# Side-chain changes in a minibinder against a DUF7768 domain-containing protein

The helical site on this DUF7768 domain-containing protein posed a mixed chemical problem: isoleucines and aromatic rings lay among glutamates, lysines and arginines. A binder had to cover nonpolar surface while accommodating charged groups that are costly to remove from water.

Target sequence: MKKVFVCSPYRGNIEKNTKRAVFAARVICNCGYIPVVPHLYFTQFLNDEDQFERIRGIEYGIELMKECDQLWLLGPEISKGMEYELEIAKEIRIPVILYDEELRRLNPKTLVLDERVDDRFLSIIKGLNCE

Starting 87-residue minibinder: GAREAFAEAVRLLREVLAALSADRRAAREIRELLHHLEKFKRTGAYVVGIRVMRDFAEEFLERYPDAPEARRLLRYTEDWLAEDARS

Co-folded model of the target and the binder:
Amino acid sequence: MKKVFVCSPYRGNIEKNTKRAVFAARVICNCGYIPVVPHLYFTQFLNDEDQFERIRGIEYGIELMKECDQLWLLGPEISKGMEYELEIAKEIRIPVILYDEELRRLNPKTLVLDERVDDRFLSIIKGLNCE
Amino acid sequence: GAREAFAEAVRLLREVLAALSADRRAAREIRELLHHLEKFKRTGAYVVGIRVMRDFAEEFLERYPDAPEARRLLRYTEDWLAEDARS
């Protein structure tokens, strides 16, 4: 059964970010796949304000991502925690699907012209294996 | 590349440890970070490790603002990451 890693913001508007991640997880379930959503899980027992607990969360995320078949990037906002995950995604060449704030798929071939993203987003996704 | 930058950042981090070795709290934190960095090195996660060192140095300087070694580490990792993002 395909496993899908969800890379999305947590900090900031936690309620909104959590609801969005839950919605994406439901969509993945409806596709017949297994959602892997680190910030719905690790935040229950790791304190993100403790620097070494943050590092441990990064280490766990690396191990989980290696077991996944695909990554869904819920942008256009990219948090510091997401940058760590995307760095690993570049290294292991996991297939990446790009989504906007409304969970609509972004087309990597026309993204430069897409008003929903900016130069920072374009820079960050450079080197990802986008589909 | 990233492997060489990781190694240089670790060397700078060890200079921070040497300069602050008499401060038991600072030394303990840096030694713990070095332990995690060995794990990143073994798995080839060099850019992740550079980002971890950048974030550590930033937070460390909030508590140790007169630590020139930590400022050099922060500047090196920031500059390398900015250049890498433009590549």

All structures and outcomes were computational predictions, and no affinity was measured.

Initially, the binder's second helix lay against target Phe52, Ile55, Ile58, Glu59 and Ile62, while its third helix reached target Lys80, Glu83, Tyr84 and Glu87. Each mutant was made from, and compared with, the best design so far.

## p.Glu29Gln, p.Arg51Asp and p.Glu58Asp

Combining p.Glu29Gln, p.Arg51Asp and p.Glu58Asp made binding far less likely, by the model. Binder Gln29 still touched target Phe52, but Asp51 exchanged arginine's salt bridges to target Glu83 and Glu87 for one to Lys80. That lysine lost its pairing with binder positions 55 and 58. An acid near glutamates was plausibly unfavorable, although this mutant did not isolate it.

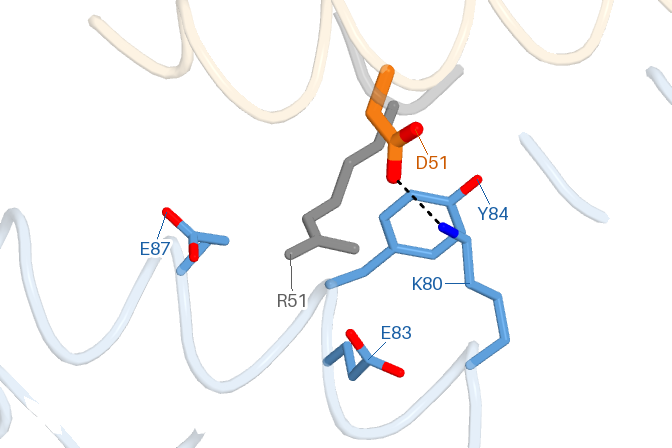
Binder p.Arg51Asp, with the old side chain gray, the new one orange, and target Lys80, Glu83, Tyr84 and Glu87 blue. Throughout, dashed lines are the polar contacts of just the one model drawn; the discussion ignores those that don't recur across predictions.

## p.Arg51Met

The p.Arg51Met mutant was more likely to bind, by the model, and became the best design so far. Methionine gave up the salt bridges and rested against target Glu83, Tyr84 and Glu87. A flexible nonpolar chain apparently suited the tyrosine ring and the glutamates' methylene groups better than a complementary charge did.

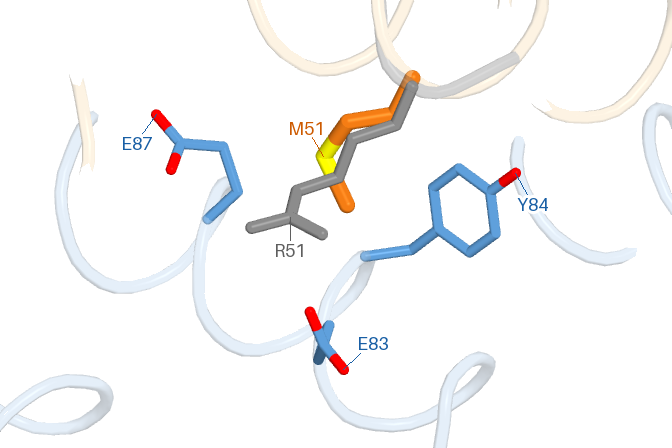
Binder p.Arg51Met with target Glu83, Tyr84 and Glu87.

## p.Glu32Arg

With p.Glu32Arg, the predicted likelihood of binding hardly moved, and the mutant was set aside. Arginine kept glutamate's contact with target Phe52 but brought positive charge near target Arg56. Added packing elsewhere, including binder His36 against that phenylalanine, may have offset the repulsion.

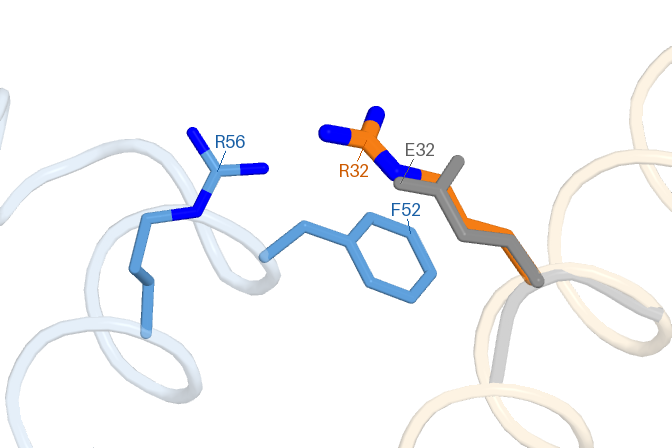
Binder p.Glu32Arg with target Phe52 and Arg56.

## p.Glu32Arg, p.Val47Thr and p.Ala57Thr

Together, p.Glu32Arg, p.Val47Thr and p.Ala57Thr made binding more likely in the model, and all three were carried forward. Binder Arg32 behaved as before, Thr47 touched target Glu87 as valine had, and position 57 remained without a stable target contact. Since p.Glu32Arg alone had been neutral, one or both threonines probably contributed, but the contacts did not show how.

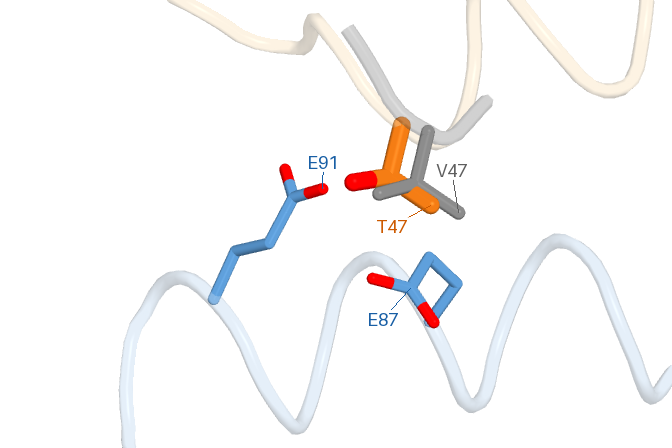
Binder p.Val47Thr with target Glu87 and Glu91.

## p.His36Asn

The change p.His36Asn lowered the modelled likelihood of binding. Histidine had contacted target Phe52, Ile55 and Glu59, hydrogen bonding to the glutamate, whereas asparagine retained only Ile55. The smaller amide seemed unable to match the ring's combination of packing and polar reach.

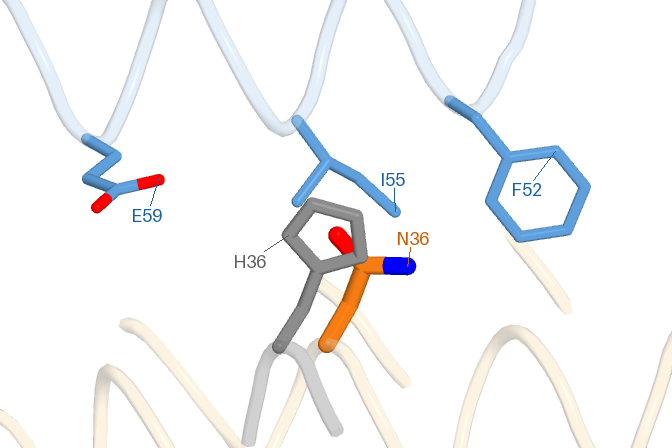
Binder p.His36Asn with target Phe52, Ile55 and Glu59.

## p.Leu33Met, p.Met51Val and p.Phe56Leu

A mutant carrying p.Leu33Met, p.Met51Val and p.Phe56Leu was far less likely to bind, by the model. Binder Met33 settled against target Phe52, and Leu56 traded that ring for target Ile55. Binder Val51 kept target Tyr84 but lost Glu83 and Glu87. Valine's short reach may have mattered, though the changes were not separated, and new backbone hydrogen bonds to target Lys66 and Glu91 did not compensate.

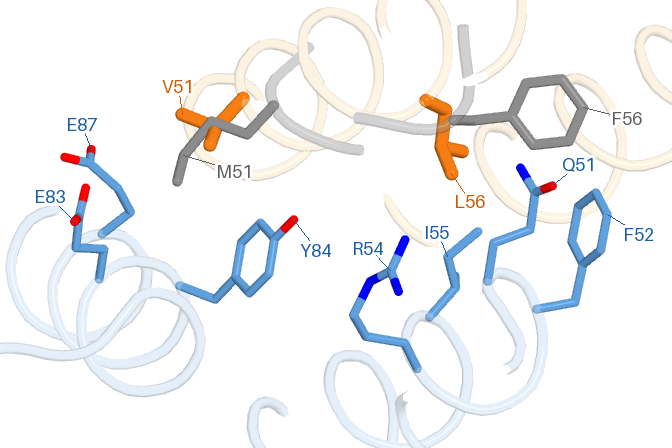
Binder p.Met51Val and p.Phe56Leu with target Gln51, Phe52, Ile55, Glu83, Tyr84 and Glu87.

## p.Tyr46His

After p.Tyr46His, binding was predicted to be about as likely as before, and tyrosine stayed. It had only grazed target Glu91, and histidine found no lasting partner, suggesting a peripheral position.

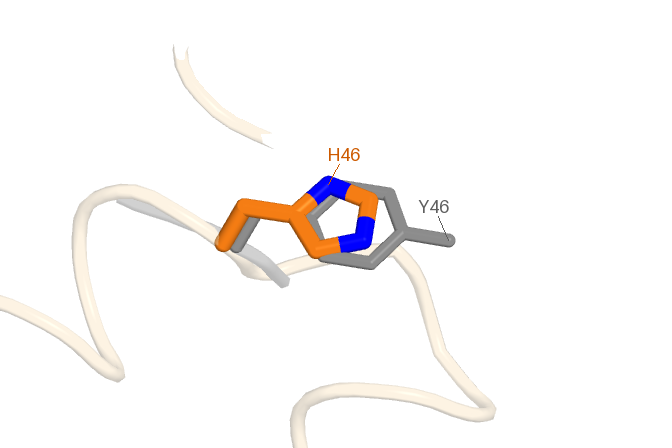
Binder p.Tyr46His, with no target residue near enough to draw.

## p.Glu58Asp

Alone, p.Glu58Asp left the modelled chance of binding essentially unchanged and was not kept. Binder Glu58 by now only brushed target Lys80, so the shorter acid probably had little to lose.

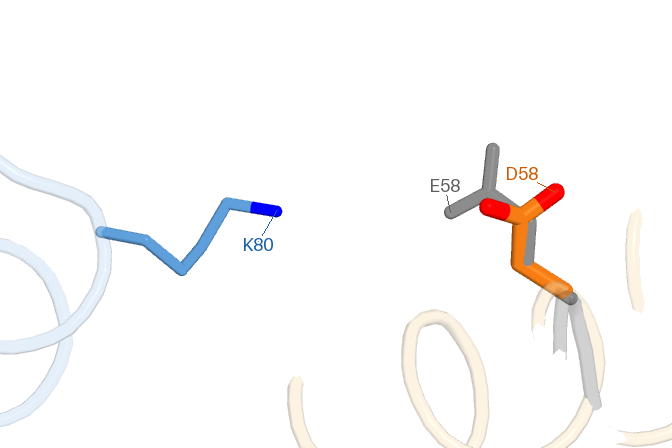
Binder p.Glu58Asp with target Lys80.

## p.Arg63Lys

The p.Arg63Lys mutant was about as likely to bind as the best design so far, by the model, and did not replace it. Both side chains were positive and made only marginal contact with target Gln51.

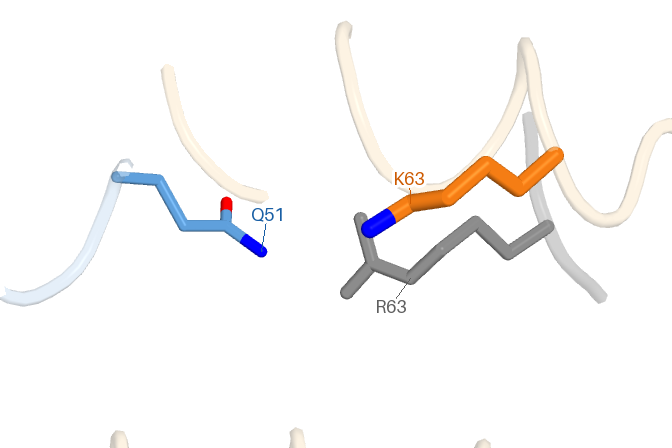
Binder p.Arg63Lys with target Gln51.

## p.Phe40Tyr

Introducing p.Phe40Tyr sharply reduced the predicted likelihood of binding. Phenylalanine had nestled among target Ile55, Ile58, Glu59 and Ile62. Tyrosine hydrogen bonded to the glutamate but lost the isoleucines. Its hydroxyl probably fitted this nonpolar patch poorly, and satisfying it came at the expense of ring packing.

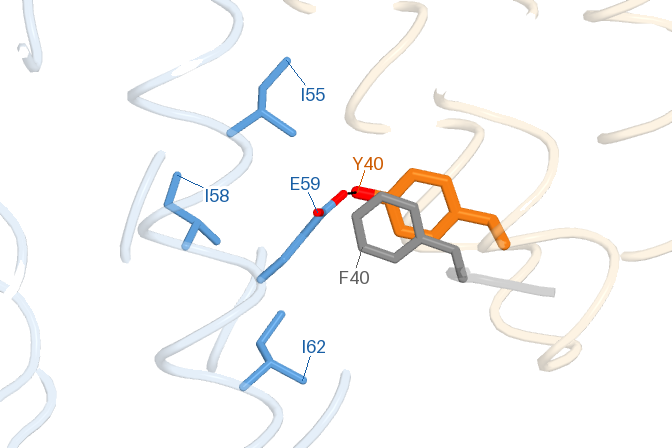
Binder p.Phe40Tyr with target Ile55, Ile58, Glu59 and Ile62.

## p.Arg86Lys

The change p.Arg86Lys made binding neither clearly more nor less likely in the model and was dropped. From the binder's fourth helix, either residue scarcely reached target Lys126, consistent with a minor role.

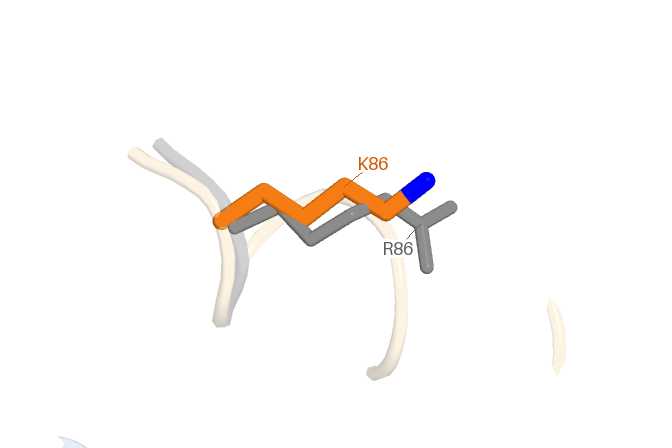
Binder p.Arg86Lys, with no target residue near enough to draw.

## p.Lys39Phe

With p.Lys39Phe, the design became more likely to bind, by the model, and the change was retained. Lysine's salt bridge to target Glu59 gave way to ring packing across target Glu59, Ile62 and Glu63. Binder Glu29 and Arg63 also gained hydrogen bonds to target Gln51. Extending the nonpolar cover beside binder Phe40 probably outweighed the lost ion pair.

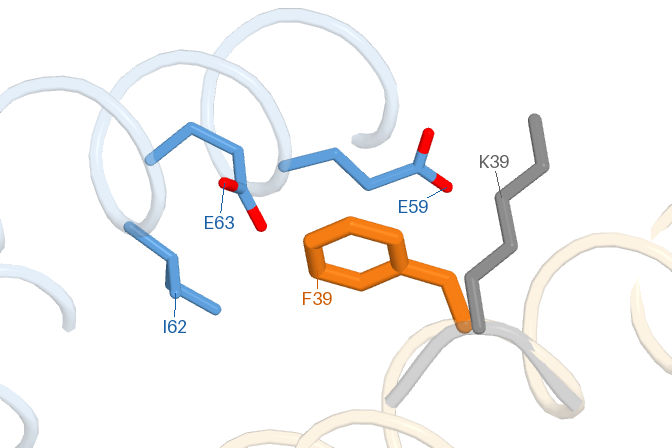
Binder p.Lys39Phe with target Glu59, Ile62 and Glu63.

## p.Leu33Pro

For p.Leu33Pro, the model rated binding far less likely. Leucine had only skimmed target Phe52 and Ile55, and proline made no stable contact. Further along, however, binder Phe39 lost target Ile62 and binder Phe40 lost target Ile58. Proline lacks the backbone amide hydrogen that helices use, so it probably distorted the second helix.

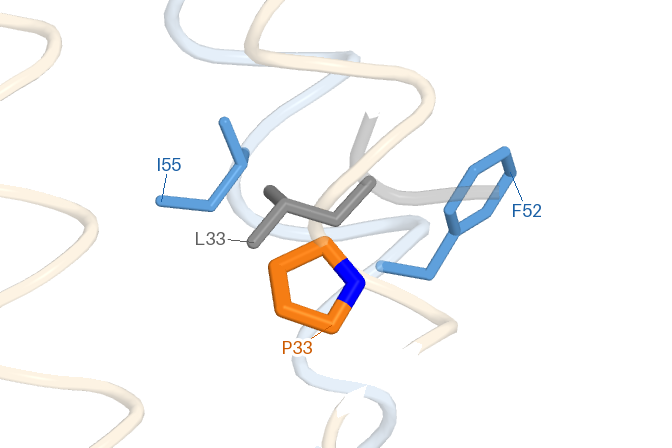
Binder p.Leu33Pro with target Phe52 and Ile55.

## p.Arg25Asp, p.Phe39Tyr and p.Met51Tyr

The mutant combining p.Arg25Asp, p.Phe39Tyr and p.Met51Tyr was less likely to bind, by the model. Binder position 25 stayed clear of the interface. Binder Tyr39 gained a hydrogen bond to target Glu63 but lost Ile62, while binder Tyr51 lost target Glu83. Either packing loss could have contributed.

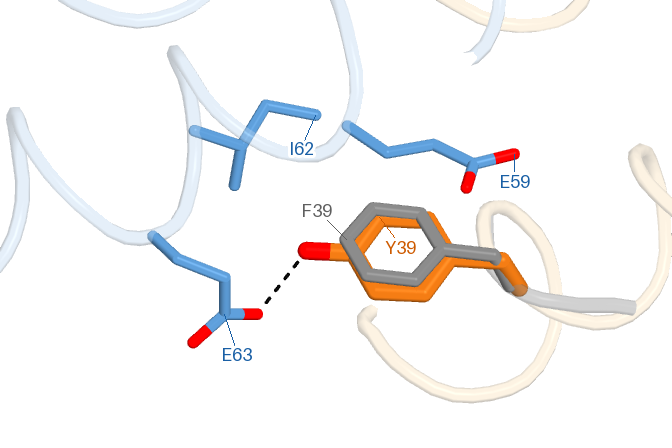
Binder p.Phe39Tyr with target Glu59, Ile62 and Glu63.

## p.Met51Tyr

On its own, p.Met51Tyr made predicted binding far less likely. Methionine had spanned target Glu83, Tyr84 and Glu87, whereas the rigid ring reached only Tyr84, suggesting that bulk could not replace flexibility. The accompanying changes in the preceding mutant had apparently softened this loss.

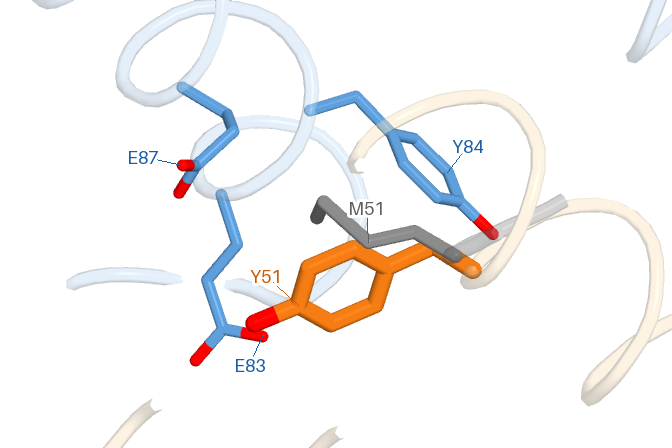
Binder p.Met51Tyr with target Glu83, Tyr84 and Glu87.

## p.Asp55Glu

The computed chance of binding with p.Asp55Glu was about the same, and aspartate remained. Glutamate preserved the hydrogen bond to target Tyr84 and moved the salt bridge from target Lys80 to target Arg54, seemingly an even exchange.

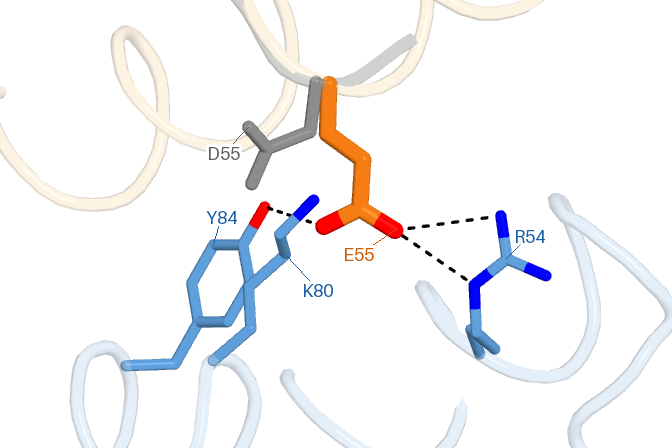
Binder p.Asp55Glu with target Arg54, Lys80 and Tyr84.

## The final design and the preferences of the site

The best design overall carried p.Glu32Arg, p.Lys39Phe, p.Val47Thr, p.Arg51Met and p.Ala57Thr. By the model, it was far more likely to bind than the starting design, and its interface was predicted with confidence.

Final sequence: GAREAFAEAVRLLREVLAALSADRRAAREIRRLLHHLEFFKRTGAYTVGIMVMRDFTEEFLERYPDAPEARRLLRYTEDWLAEDARS

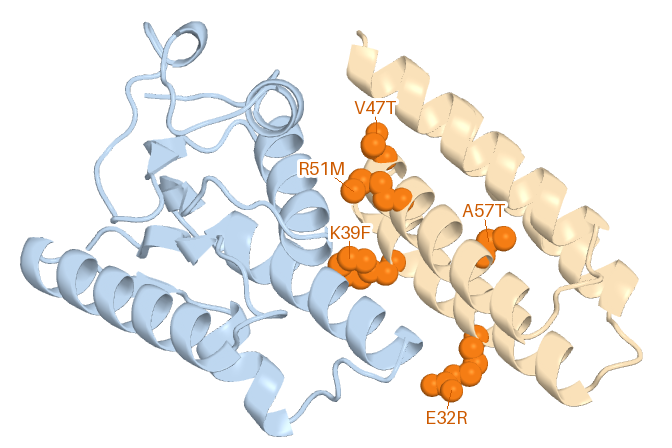
The final complex, with the target pale blue, the binder pale orange, and side chains differing from the start as orange spheres.

The predictions favored nonpolar packing, even beside the target's glutamates. On the binder's second helix, this meant Phe40 on the target's isoleucine patch, Phe39 extending the cover, and His36 both packing and hydrogen bonding to target Glu59. On the third helix, it meant a flexible, uncharged Met51 across target Glu83, Tyr84 and Glu87. Nearby, either acid at binder position 55 could hydrogen bond to that tyrosine and pair with a basic target residue. Binder positions 46, 58, 63 and 86 tolerated the similar side chains tried.

The predictions disfavored a hydroxyl on the ring at binder position 40, asparagine at 36, proline at 33 and tyrosine at 51. Aspartate and valine at 51 were also suspect, although they appeared only alongside other changes. Overall, the model preferred an intact helix and well-fitted packing to polar contacts gained at their expense.